The target is accessory Sec system protein Asp3 from Fructilactobacillus fructivorans.

Target sequence: MEAMTVLTWGRYLKPMERYGAQVTYSPTAVTYSSPLLSPGTSVYTWHSRLNFQDARMQGELPILLGKHRYHLASDFTAEPADSVYFKVTIYDQSHDFMKDIIINGHDGDFEYPEHASEYEISLVVKSNQSITFRYLILGEADNFKNLSFKVSPDLKLTEFSYPKARELDVYIGRRDSGSWTVPVQSDHAQIFYRLSNNEINDPAKVDAVIDKLLKAIKQDKQLGKLPTRVRSYGYPLSKINKAKE

Starting minibinder: MTKEELKTYIRGNARFYLNQLKEYYPNPEFIQRMKRKFQELERESENMTQEEVYKEVQKIIEEIFRRIFGGEED

All structures and outcomes here are computed, not measured in an experiment.

Round 1 tries E72→R in the binder and produces predicted binding about equivalent to that of the starting design. In this loop near the binder's end, glutamate has no stable partner, and arginine only grazes target Q185. Reversing the charge probably matters little with so little contact, and the start remains the running best.

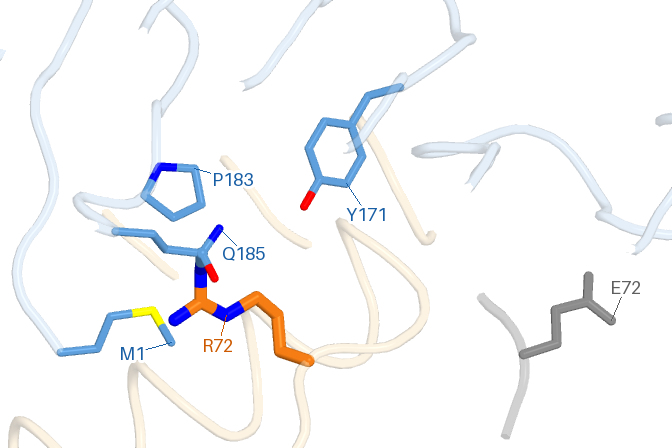
E72→R near target M1, Y171, P183 and Q185, with the old binder overlaid on the new pose, the old side chain gray, the new one orange and target residues blue. Throughout, dashed lines are the polar contacts of just the one model drawn; the discussion ignores those that don't recur across predictions.

In round 2, the Q20→M/F69→Y variant's predicted binding far outperforms the running best. On helix 1, methionine gives up glutamine's hydrogen bonds to target S179 and T181 and only brushes T181. On helix 3, tyrosine keeps the ring's packing against target Y171, P183, F192 and Y233, adds V182, and hydrogen-bonds to R175 and the T181 backbone. Its hydroxyl plausibly satisfies polar groups beside a hydrophobic patch, though this round cannot divide the credit. Both changes carry forward.

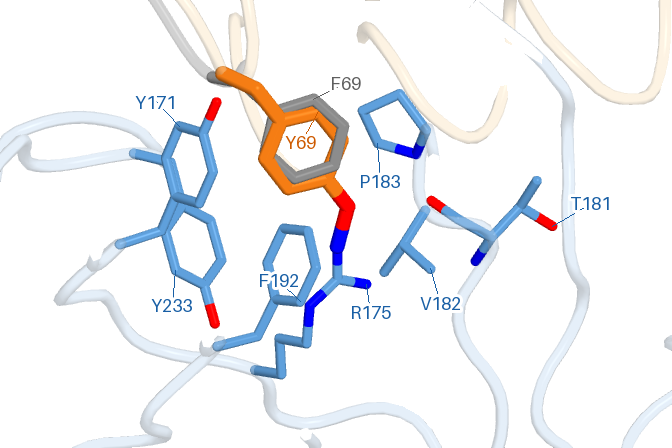
F69→Y with target Y171, R175, T181, V182, P183, F192 and Y233.

Round 3 tests the reversal M20→Q, which is predicted to bind worse. Glutamine hydrogen-bonds to the backbone of target T181, but binder F65 and Y69 both lose contact with target V182. Methionine therefore contributes despite its light touch, perhaps by letting nearby rings settle, and it stays.

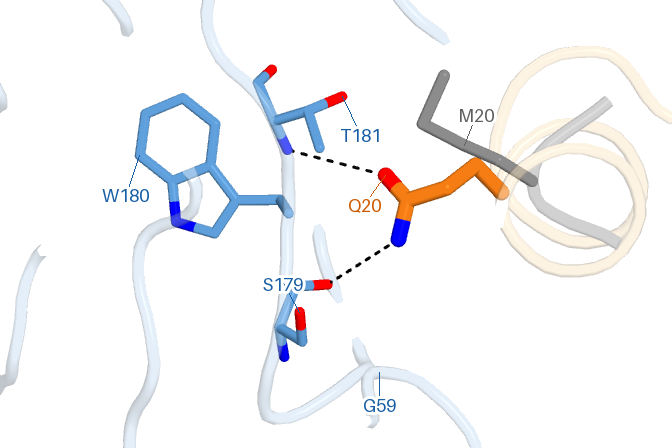
M20→Q with target G59, S179, W180 and T181.

Round 4's I68→Y produces much looser predicted binding than the running best. On helix 3, isoleucine skims target S232, Y233 and G234, while tyrosine rests against the last two. Elsewhere, binder Q50 loses target L65, and binder F65 and Y69 lose target V182. The extra bulk may displace more useful packing.

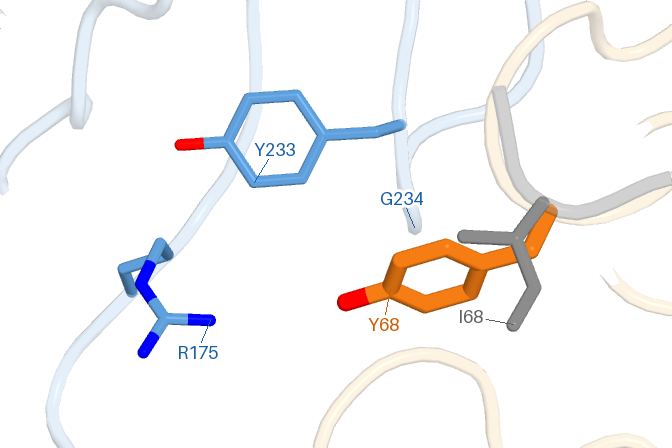
I68→Y with target R175, Y233 and G234.

In round 5, the modelled binding of E4→Q/Y17→V falls far short of the running best. Both original residues sit on helix 1 and make only glancing contact, E4 with target Q93 and Y17 with target A3 and T181. The variant cannot be placed reliably on the target, so contacts offer no explanation.

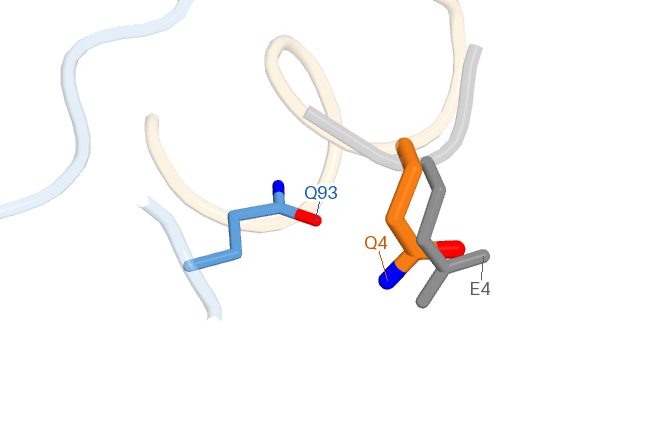
E4→Q with target Q93.

Round 6's N13→S/Y69→N variant is expected to bind much worse. Serine on helix 1 nearly lets go of target I63. Asparagine at 69 keeps target Y171 and gains a backbone hydrogen bond with S232, but loses the rest of tyrosine's contacts. The missing ring is a likely cause, although the changes are not tested separately.

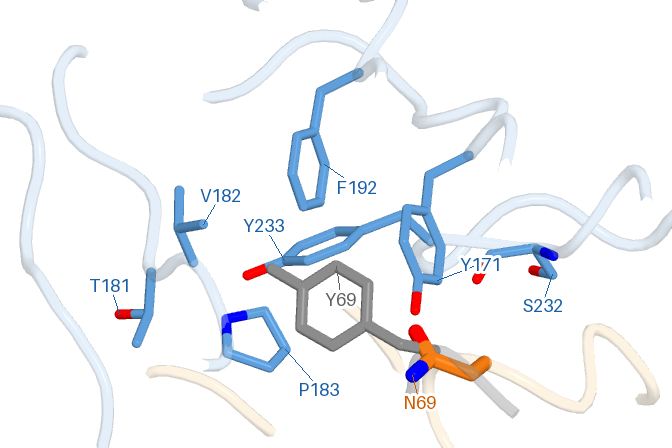
Y69→N with target Y171, T181, V182, P183, F192, S232 and Y233.

Round 7 combines Y54→F/F65→Y on helix 3, producing much looser computed binding. Position 54 keeps target L65 but loses H68 and the hydrogen bond to E140. Position 65 keeps target M1, A3 and T181 but loses V182 and P183. A hydroxyl may fit poorly on that largely nonpolar surface, though either change could be responsible.

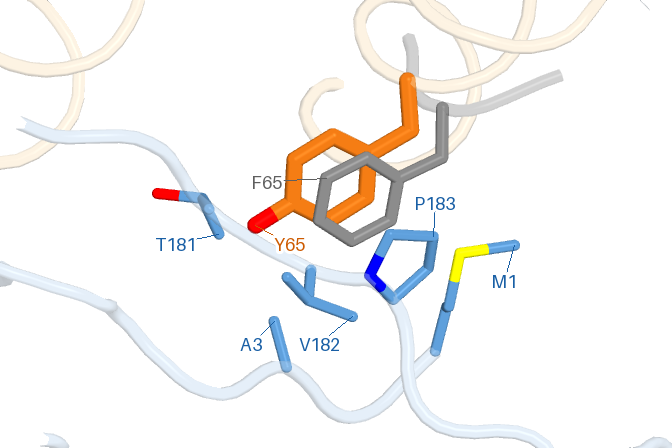
F65→Y with target M1, A3, T181, V182 and P183.

In round 8, F65→V greatly underperforms the running best in predicted binding. Valine still reaches target M1 and P183, but not A3, T181 or V182. Being hydrophobic is apparently not enough: this patch seems to need the reach of a ring.

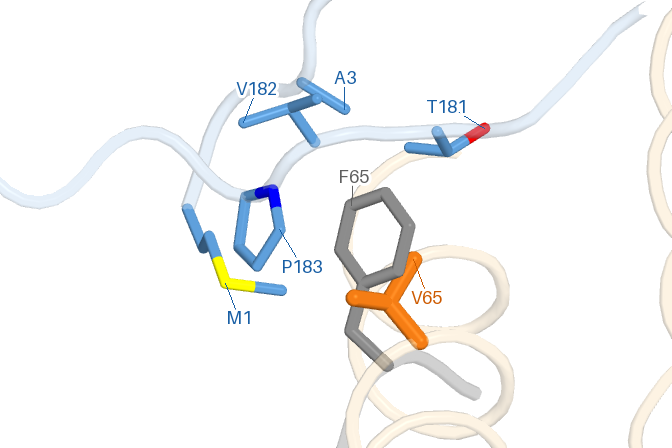
F65→V with target M1, A3, T181, V182 and P183.

Round 9's Y54→H variant is predicted to bind better. Histidine stays against target L65 while giving up H68 and the hydrogen bond to E140, and binder Q58 gains a backbone hydrogen bond with target M1. A smaller ring may let helix 3 sit more comfortably, though the contacts do not fully explain the gain. H54 joins the running best.

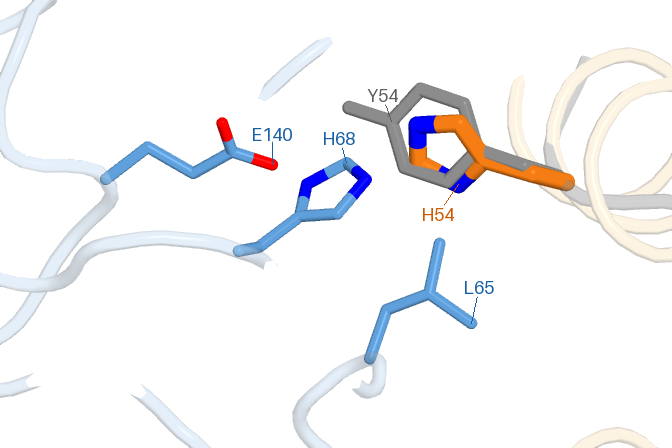
Y54→H with target L65, H68 and E140.

Round 10 brings E5→K/F16→L to helix 1 and produces much looser predicted binding. Lysine still lies against target H115, now hydrogen-bonding to its backbone. Leucine loses phenylalanine's packing against target L61, P62 and T181 and merely grazes E60. Binder T8, Y9 and N13 also lose contacts, suggesting that the pair loosens much of the helix.

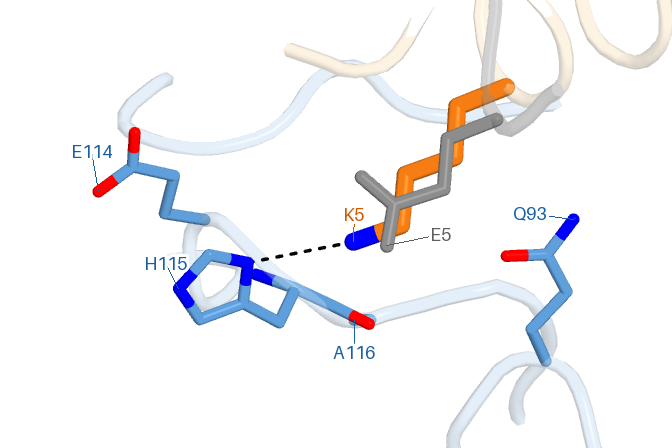
E5→K with target Q93, E114, H115 and A116.

In round 11, the H54→Q variant's modelled binding underperforms the running best. Both residues lean on target L65, so their contacts say little about why. A compact, flat ring may simply suit the spot better than a flexible amide.

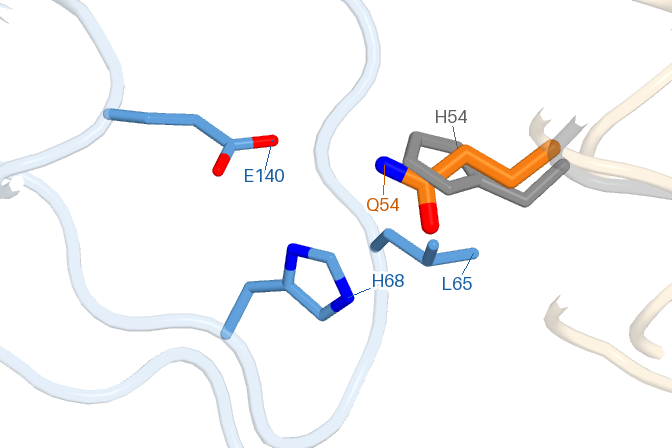
H54→Q with target L65, H68 and E140.

Round 12's N13→M/E23→N variant is expected to bind about equally well. Methionine keeps the contact with target I63. Further along helix 1, glutamate's hydrogen bonds to target D176 and S177 give way to one from asparagine's backbone to target R174. Removing a negative charge beside the acidic D176 may offset the lost bonds. Neither change is kept.

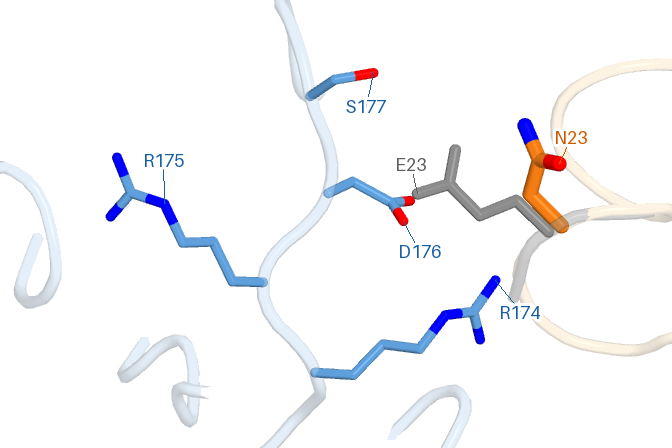
E23→N with target R174, R175, D176 and S177.

In round 13, Y24→E/Q50→Y produces far looser computed binding. Glutamate on helix 1 keeps target Y233 and forms a salt bridge with R194, but loses R175 and the backbone hydrogen bond with G234. Tyrosine on helix 3 keeps target L65 but drops the hydrogen bond to the G66 backbone. The new charge pair apparently cannot repay these losses.

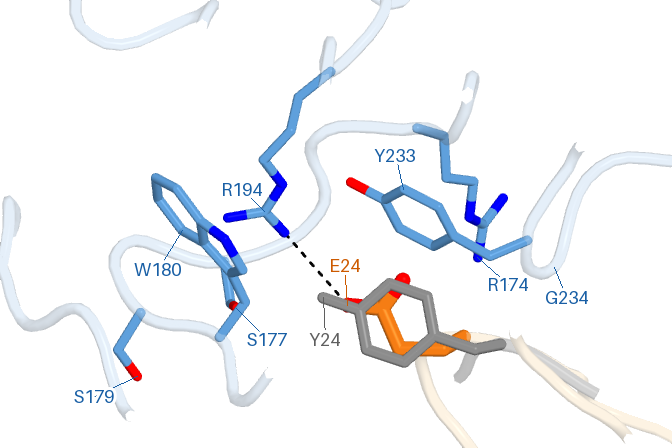
Y24→E with target R174, S177, S179, W180, R194, Y233 and G234.

Round 14's I61→V/F65→L trails the running best by a wide margin in predicted binding. Position 61 on helix 3 hardly meets target M1 either way. Leucine at 65 holds target M1 and T181 but loses A3, V182 and P183. This echoes the valine result at 65, though a role for I61→V cannot be excluded.

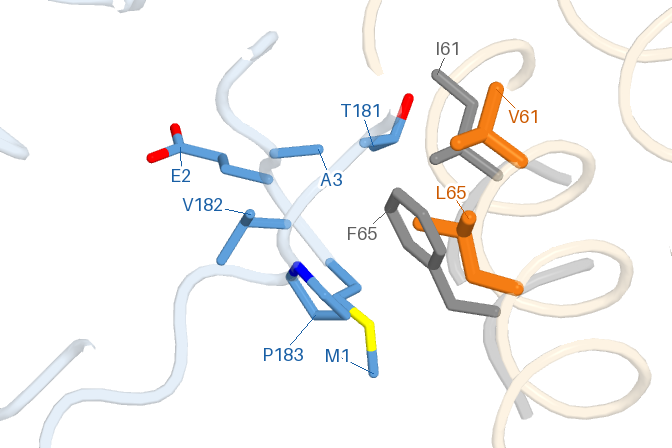
I61→V/F65→L with target M1, E2, A3, T181, V182 and P183.

In round 15, the N13→Y variant is predicted to bind worse. Tyrosine stays against target I63 and adds a hydrogen bond to its backbone, but binder Y9, a helical turn away, loses target L64. The larger side chain may crowd its neighbour.

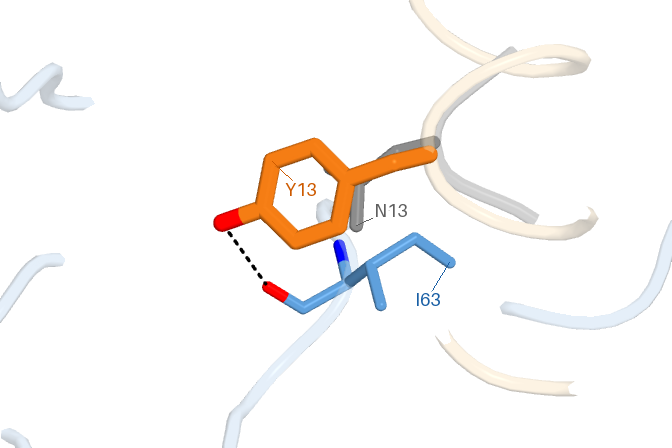
N13→Y with target I63.

Round 16's G12→A produces modelled binding roughly equivalent to the running best. Alanine's methyl group on helix 1 rests against target I63, which glycine scarcely reaches. Binder Y69 regains target V182, while binder Q58 loses its backbone bond with target M1. These shifts may cancel out, and glycine stays.

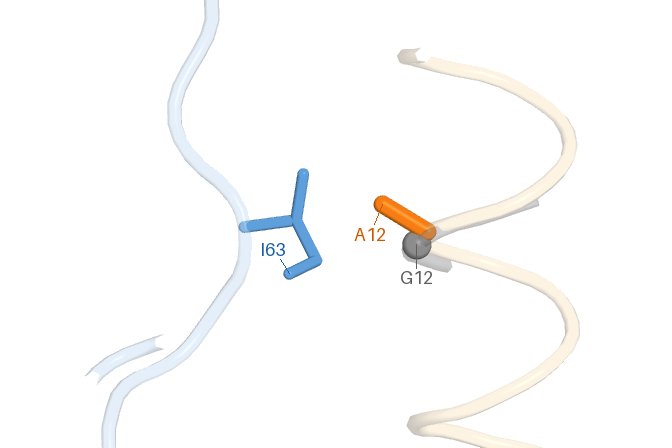
G12→A with target I63.

In round 17, the predicted binding of N13→M/Y69→H falls far below the running best. Methionine again keeps target I63. Histidine contacts target P183, Q185 and, through its backbone, R229, but leaves Y171, F192, Y233 and the T181 backbone. Since N13→M is tolerated in round 12's pair, leaving that aromatic cluster is the likelier cause.

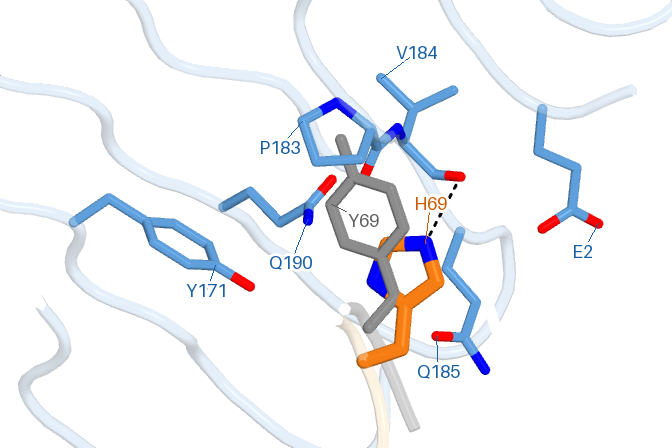
Y69→H with target E2, Y171, P183, V184, Q185 and Q190, the old binder overlaid on the new pose.

Round 18's Y9→P variant is expected to bind worse. Tyrosine lies across target I63, L64 and L65, whereas proline only skims I63 and L65. Binder Q50 also loses its hold on target L65 and G66. Besides removing an aromatic surface, proline lacks a backbone NH and may distort helix 1.

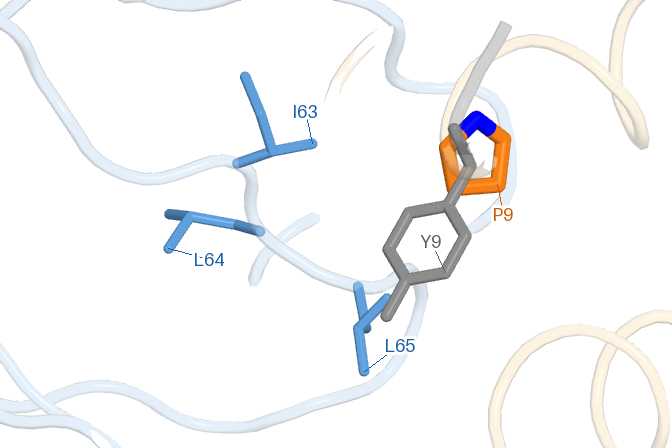
Y9→P with target I63, L64 and L65.

The best design overall comes from round 9. It carries Q20→M/Y54→H/F69→Y, has a confidently modelled interface and is predicted to bind far better than the start.

Final sequence: MTKEELKTYIRGNARFYLNMLKEYYPNPEFIQRMKRKFQELERESENMTQEEVHKEVQKIIEEIFRRIYGGEED

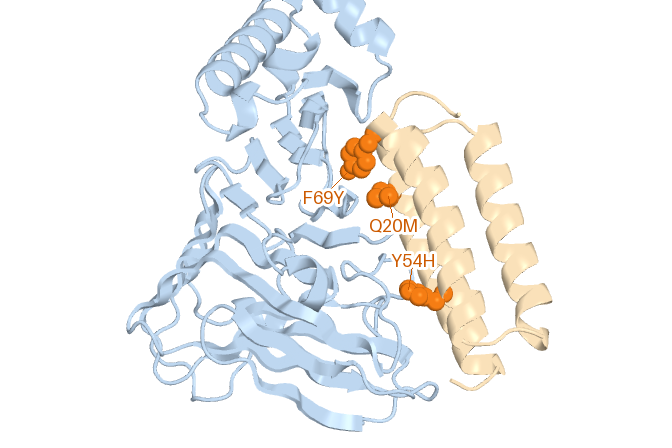
The final complex, with the target pale blue, the binder pale orange and side chains that differ from the start as orange spheres.

For this target, the predictions favor well-fitted rings on two binder helices. On helix 3, they favor phenylalanine at 65, spanning target M1, A3 and T181 through P183, and tyrosine at 69, nestled among target Y171, F192 and Y233 while hydrogen-bonding to the T181 backbone. At binder position 54, beside target L65, histidine is preferred over tyrosine or glutamine.

On helix 1, they favor tyrosine at 9 against target I63 through L65, and methionine over glutamine at 20. Binder F16, on target L61 and P62, and binder Y24, on target R175 and Y233, also look worth keeping, though that evidence comes from paired changes. Binder positions 12, 23 and 72 tolerate the replacements tried.

The predictions argue against shrinking the rings at binder positions 65 and 69, adding tyrosine's bulk at 13 or 68, and putting proline at 9. They generally favor preserving the broad nonpolar packing over trading it for a new hydrogen bond or salt bridge.